The binder covers a stretch of β-strands and a neighbouring loop on an arrestin-like N-terminal domain-containing protein from Penicillium. This surface mixes exposed hydrophobic side chains with charged and polar ones, and a 63-residue minibinder lays two helices across it. All the structures and outcomes here come from computation, and none has been measured in a lab.

The target sequence: MGNYASNVEITYSIEASVTVDGIFKHVIRKSQQIKFCPVVNLQPHLKPLMRRQEVTFPSRCKDEGMGSVSTTAAYQVSVELSRGEEIVLGRSLPVTVDITKVDPTSEDIVLNDYQAMLIEETVSRVGVKPQAQRVFRILRTVSNLNTATGLADKPLGTTINLSSNSWGEHALPGTITPTFEMRNIAHSHRLEVRLGFKGGSKKAQTRIVEVQFPVKVVASASSDS

The starting binder: VPVDDFTMEGDLTDDEELREYLKANIAWLKEQLKDDEYDEEGKQWIRRLIAHDEAKLKELDER

Backbone model:
């Protein structure tokens, strides 16, 4: 397909190793050069990817001073890759989080924890049967965010966008292998985002929102010369 | 004759694939707890993730 041909060529040597009893590569090695031609220019219509999940807190106040405590609190959490399926090495991860109040409740919801993990899968057809291996790479783990949404005081249906400052400034490591597909080996990625939410109750358990996105990891053209 | 039409999508729609994913994720997270890179708050978050995955695995096994 006609793309703006890059003036920059990035070349990788990939070494395939087969192991049967672990996540470590150890047996026999073959290497092959792979060229990545990063296209950093005009991609104007990448559709955001979005995942939604409802979070419910069982909230109970047996002997506190007010009998107006709600027994449930429900919120809709929307996690979005704002630039679509492509994530660019050397650039920040474009994850945004929205929360919508979907129950009339006097409780707040607080974002306290965030984790982004890249799941890398390599499938090879070296033998009779395809072999798959997964590698998990933590991109960012943040705790103790204490980001209150303020939704307790808002009308039903209010949506709040949570600040991404705590996770949005860290660049993806350049050591991650880009997504590729070849005749006998393919390397694919999924992004998993996990969020830890606390309710307004002092003893409410953390609720975890977990979403996954199929993503393409692409090389950056920003390193030249 | 080689077949070139395998799929690379790691969809976890099968209970057995989900079980294997959860086991691998739990094992990996437990190894992260041995790493001194995380402060205590970060380790507590990882422990909550482990507990979450273990609960999902238990639910899957009880079918």
């Amino acid at each position: 397909m006609g793309n703006y041909a890059s003036n920059v060529e990035i070349t990788y040597s990939i070494e395939a190793s087969v192991t049967v009893d672990g996540i470590f590569k150890h047996v026999i090695r073959k290497s092959q050069q792979i060229k990545f031609c990063p296209v950093v220019n005009l991609q104007p219509h990448l559709k955001p990817l979005m995942r939604r999940q409802e979070v419910t807190f069982p909230s109970r106040c047996k002997d506190e001073g007010m009998g107006s405590v709600s027994t449930t609190a429900a919120y809709q959490v929307s996690v979005e890759l704002s630039r679509g399926e492509e994530i660019v090495l050397g650039r920040s991860l474009p994850v945004t989080v929205d929360i919508t109040k979907v129950d009339p409740t006097s409780e707040d919801i607080v974002l306290n924890d965030y984790q982004a993990m890249l799941i890398e899968e390599t499938v090879s057809r070296v033998g009779v049967k395809p072999q798959a291996q997964r590698v998990f790479r933590i991109l960012r783990t943040v705790s103790n965010l204490n980001t209150a949404t303020g939704l307790a005081d808002k009308p039903l249906g209010t949506t709040i966008n949570l600040s991404s400052n705590s996770w949005g400034e860290h660049a993806l490591p350049g050591t991650i292998t880009p997504t590729f597909e070849m005749r006998n080996i393919a390397h694919s990625h999924r992004l998993e985002v996990r969020l830890g939410f606390k309710g307004g109750s002092k003893k409410a358990q953390t609720r975890i929102v977990e979403v996954q996105f199929p993503v393409k990891v692409v090389a950056s053209a920003s390193s030249d010369s | 004759v080689p077949v070139d039409d395998f799929t690379m999508e790691g969809d976890l729609t099968d209970d057995e694939e989900l079980r294997e994913y959860l086991k691998a994720n739990i094992a990996w997270l437990k190894e992260q707890l041995k790493d001194d890179e995380y402060d205590e708050e970060g380790k507590q978050w990882i422990r909550r993730l482990i507990a979450h995955d273990e609960a999902k695995l238990k639910e899957l096994d009880e079918r």

On the binder's first helix, Tyr21 and Trp28 lie against the target's Phe136 and nearby hydrophobic residues. On the second, Trp45 and Leu49 cover the area around the target's Gln115 and Ile208, while Arg48, Asp53 and Lys56 form salt bridges with its Asp113, Arg194 and Glu210, respectively.

## Tyrosine at position 39

Is D39Y likely to harm binding? Yes, it is predicted to be harmful. The binder's Asp39, in the loop before the second helix, only grazes the target's Ser143, yet the mutant cannot be placed confidently on the target. So faint a contact doesn't explain the loss. Aspartates often stabilize the start of a helix, which may be this one's job. Asp39 stays.

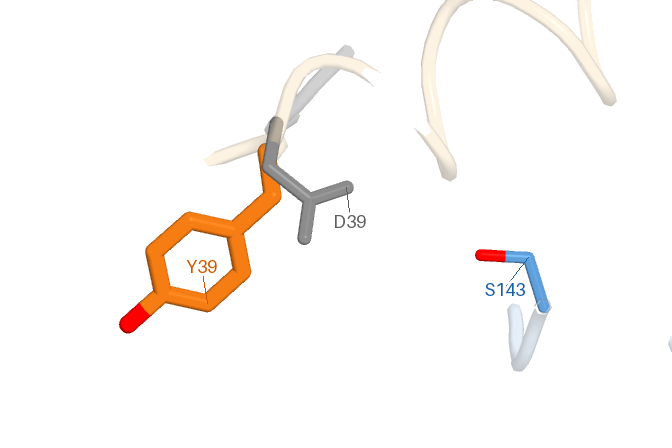
D39Y beside the target's Ser143, with the old side chain in gray, the new one in orange and target residues in blue. These views use one predicted model apiece and draw its polar contacts as dashes; some don't hold up in repeat predictions, and the text doesn't count them.

## Alanine at position 41

Is E41A expected to increase affinity? No, little change is expected. Glu41, on the second helix, rests against the target's Asn144, while alanine just brushes it and Ser143. Elsewhere, the binder's Glu17 gains a salt bridge to the target's Arg134. Either the lost packing matters little or the bridge offsets it. The starting design remains the best so far.

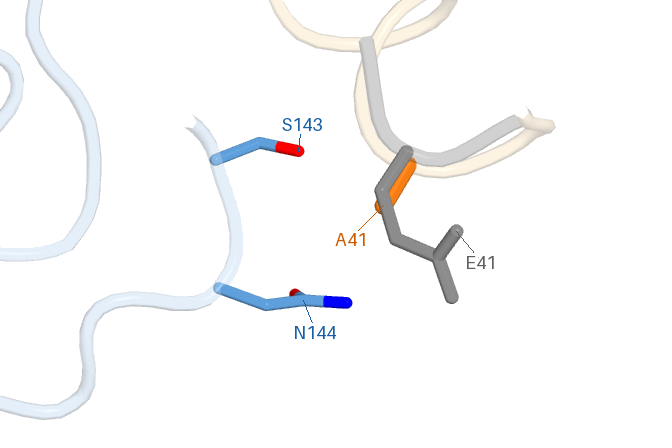
E41A next to the target's Ser143 and Asn144.

## Asparagine at position 8

Does M8N enhance affinity, reduce it or leave it alone? The prediction is neutral. Neither residue at this binder loop position keeps a steady hold on the target, which fits the result, although the binder's Leu49 does lose touch with the target's Ile208. Met8 stays.

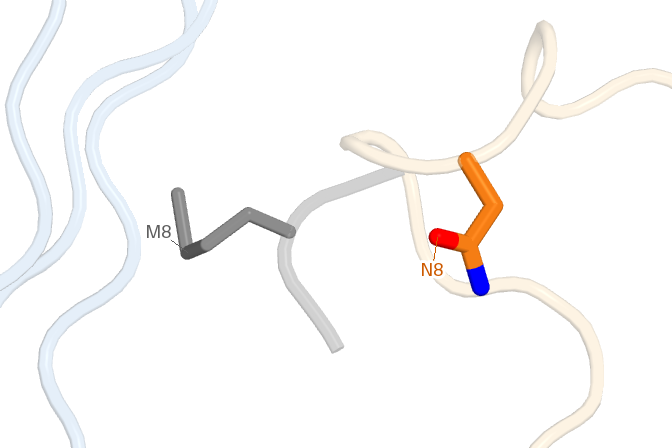
M8N, with the old binder laid onto the new pose and no target residue near enough to draw.

## Glutamine at position 24

Does A24Q cost us anything in binding? No, it gains predicted binding. Ala24, on the first helix, sits against the target's Phe136. Glutamine keeps that contact and reaches far enough to hydrogen-bond with the target's Arg134, the likely source of the gain. This mutant becomes the best design so far.

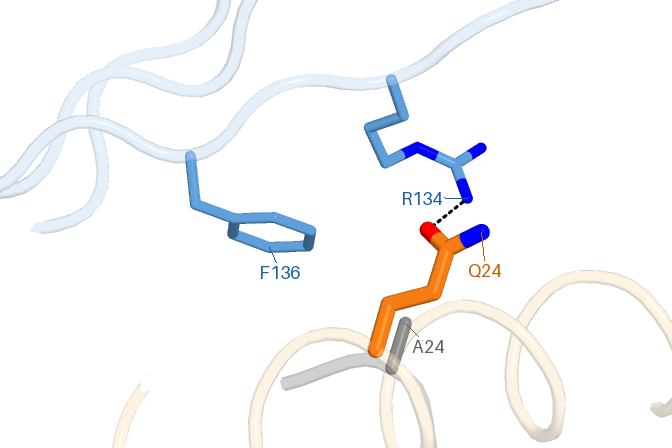
A24Q with the target's Arg134 and Phe136.

## Positions 49 and 52

What happens if we go with L49I and H52P? Predicted binding gets much weaker, and no reliable pose emerges. Leu49 normally nestles against the target's Gln115, Arg194 and Ile208, while His52 touches Ile208 and hydrogen-bonds to Glu210. Proline tends to break helices and isoleucine branches closer to the backbone than leucine, so either could be responsible. Both are dropped.

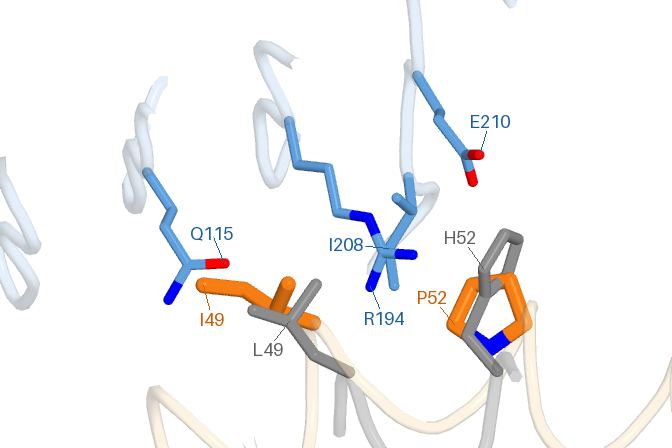
L49I and H52P laid onto the earlier design's pose, by the target's Gln115, Arg194, Ile208 and Glu210.

## Positions 6, 24, 29 and 48

Should a mutant with F6V, Q24V, L29Y and R48N bind worse than the best design so far? Yes, it is predicted to. Val24 cannot hydrogen-bond to the target's Arg134, and Asn48 gives up the salt bridge to Asp113. Tyr29 adds hydrogen bonds to the target's Gln115 and Arg194, but the pose shifts and the binder's Leu49 comes away from Gln115 and Ile208. Position 6 has no steady contact either way. The losses plausibly outweigh the gains, though no single mutation can be blamed, and none is kept.

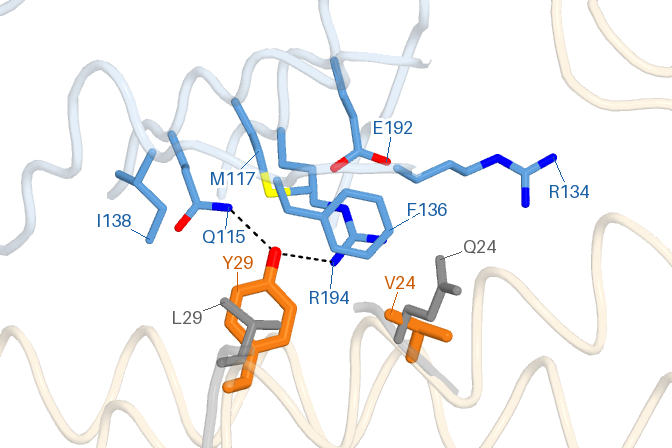
L29Y and Q24V among target residues including Gln115, Arg134, Phe136 and Arg194.

## Alanine at position 49

Is L49A likely to harm binding? Yes, severe harm is predicted, with no confident placement on the target. Alanine is probably too short to fill leucine's space against the target's Gln115, Arg194 and Ile208. Leu49 stays.

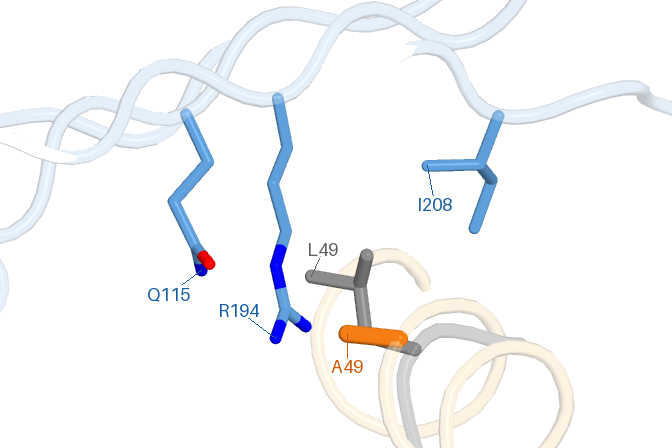
L49A facing the target's Gln115, Arg194 and Ile208.

## Tyrosine at position 49

Is L49Y expected to increase affinity? No, a large decrease is expected, and again there is no dependable pose. Since both a smaller and a larger side chain fare badly, the spot by the target's Ile208 seems to need a close fit. The mutation is discarded.

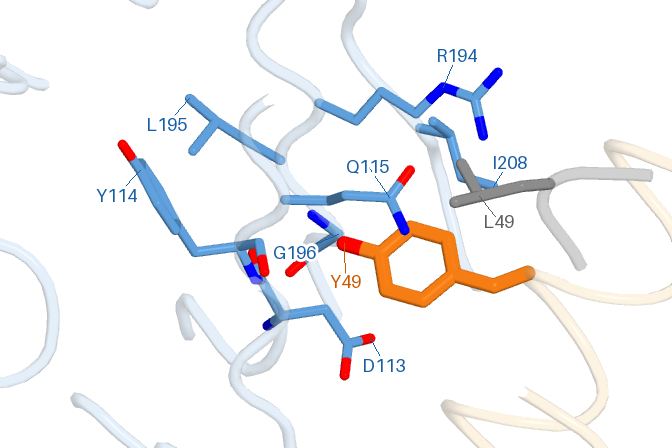
L49Y surrounded by target residues including Gln115, Arg194 and Ile208.

## Positions 12 and 41

How should we classify the mutant with L12Y and E41Y? It is predicted to enhance affinity. In the binder's early loop, Leu12 hardly reaches the target's Gln212, whereas Tyr12 lies against Arg190 and hydrogen-bonds to it. Tyr41 rests on the target's Asn144, as glutamate did. The new contact points to Tyr12, but neither mutation is tested alone. Both carry forward.

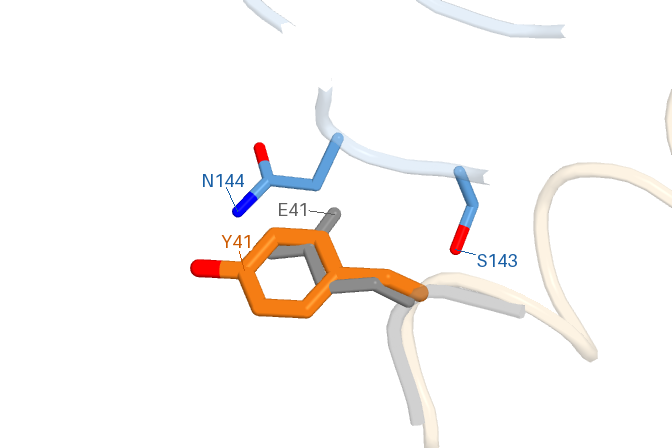
E41Y beside the target's Ser143 and Asn144.

## Glutamine at position 29

Does L29Q cost us anything? No, predicted binding improves. Leu29, on the first helix, only skims the target's Arg194, while glutamine hydrogen-bonds to Gln115. An amide probably suits this polar spot better than a hydrocarbon. A backbone hydrogen bond to the target's Ser143 also passes from the binder's Gly42 to Tyr41. This is now the best design so far.

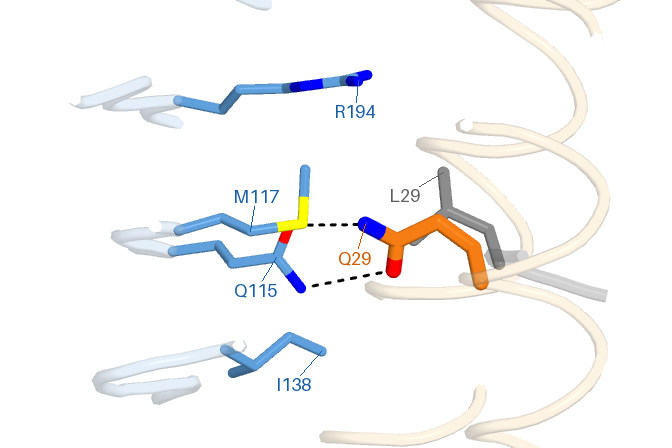
L29Q with the target's Gln115, Met117, Ile138 and Arg194.

## Positions 21, 25, 29 and 48

What happens with Y21N, N25P, Q29N and R48M together? Binding is predicted to weaken. Asn21 loses tyrosine's packing on the target's Ile119, Arg134 and Phe136, along with its hydrogen bonds to Glu192 and Gln212. Met48 cannot form the salt bridge to the target's Asp113. Asn29 still bonds to Gln115 and Pro25 still touches Phe136, though proline may strain the helix. The pose shifts, and the binder's Gln24 lets go of Arg134. With several plausible causes, the whole set is left behind.

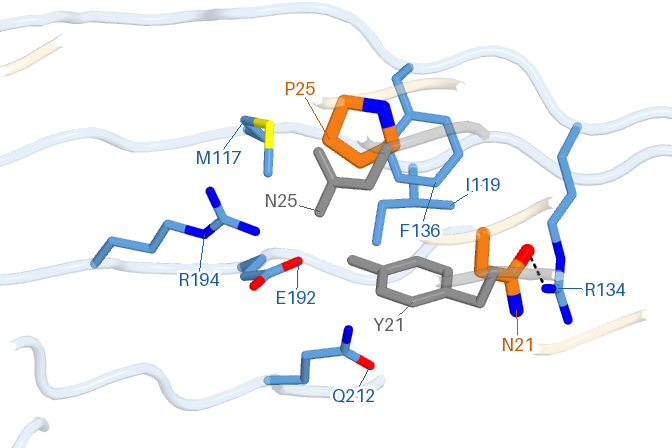
Y21N and N25P near target residues including Ile119, Phe136, Glu192 and Gln212.

## Positions 5, 17, 42 and 45

Should a mutant with D5N, E17D, G42E and W45F bind worse? No, it is predicted to bind better. Asp17 forms a salt bridge with the target's Arg134, and Glu42 lies along Thr141, Val142 and Ser143, where glycine offered almost nothing. Phe45 still covers the target's Asp113, Tyr114 and Gln115, but lacks tryptophan's wider reach and its hydrogen bond to the Tyr114 backbone. Asn5 makes no lasting contact. The new contacts may more than repay the smaller ring, but the credit can't be divided. All four carry forward.

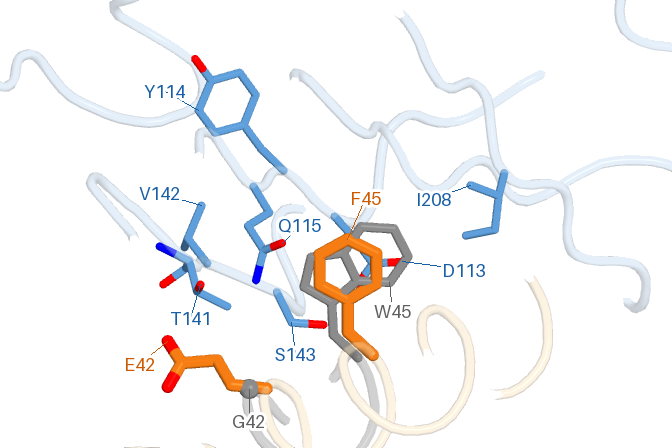
W45F and G42E with target residues including Asp113, Tyr114, Gln115 and Thr141 to Ser143.

## Isoleucine at position 8

Is M8I likely to harm binding? No, it is likely neutral. The binder's Met8 now leans on the target's Glu210 and Gln212, and isoleucine gives that up at no clear predicted cost, suggesting the contact is dispensable. The best design so far is unchanged.

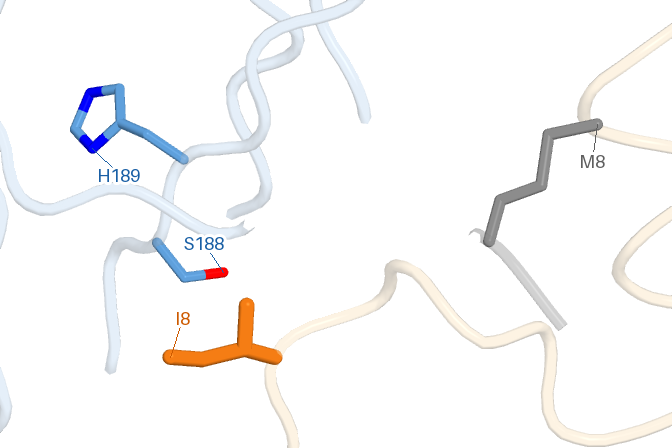
M8I near the target's Ser188 and His189, with the old binder laid onto the new pose.

## Phenylalanine at position 49

Is L49F expected to increase affinity? No, a steep drop is expected, and the pose becomes uncertain. Phenylalanine is hydrophobic like leucine and lacks tyrosine's hydroxyl, so size and shape seem to be what count against the target's Gln115, Arg194 and Ile208. Leu49 stays.

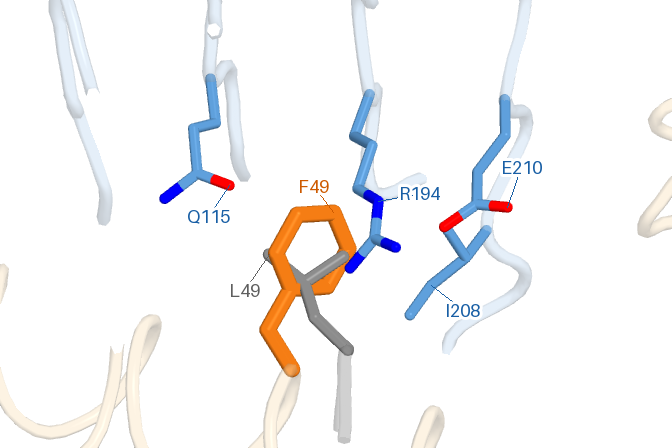
L49F by the target's Gln115, Arg194, Ile208 and Glu210.

## Positions 7, 42, 45 and 53

How should we classify T7W, E42Q, F45V and D53N together? They are predicted to reduce affinity sharply, leaving no trustworthy pose. Valine removes the ring that covers the target's Asp113 to Gln115, and Asn53 lacks the charge that pairs with Arg194. Gln42 changes the side chain lying along the target's loop, while Thr7 has no steady contact to lose. Positions 45 and 53 are reasonable suspects, but neither is isolated. None is kept.

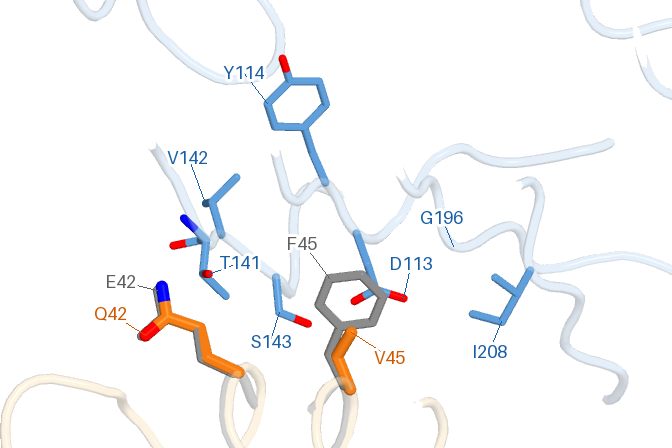
F45V and E42Q laid onto the earlier design's pose, near target residues including Asp113, Tyr114 and Thr141 to Ser143.

## What this target wants

The best design overall carries D5N, L12Y, E17D, A24Q, L29Q, E41Y, G42E and W45F. It is predicted to bind far better than the start, with a confidently modelled interface.

Its sequence: VPVDNFTMEGDYTDDEDLREYLKQNIAWQKEQLKDDEYDEYEKQFIRRLIAHDEAKLKELDER

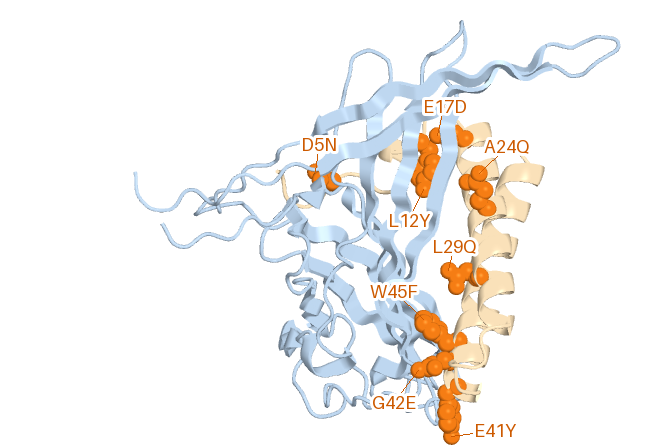
The final complex, with the target in pale blue, the binder in pale orange and side chains that differ from the start as orange spheres.

The predictions favor leucine at binder position 49, fitted against the target's Gln115, Arg194 and Ile208, and glutamines at 24 and 29 that hydrogen-bond to Arg134 and Gln115. Those choices rest on single mutations.

With less certainty, they favor aromatic rings at binder positions 21 and 45, over the target's Phe136 and Tyr114 patches, and salt bridges from Arg48 and Asp53 to the target's Asp113 and Arg194. The binder's Tyr12, Asp17 and Glu42 add contacts in favored combinations, while positions 8 and 41 appear tolerant.

The predictions argue against alanine or an aromatic ring at 49 and against tyrosine at 39. Helix prolines and the removal of Arg48's charge also call for caution, since they appear only in combinations that fare worse.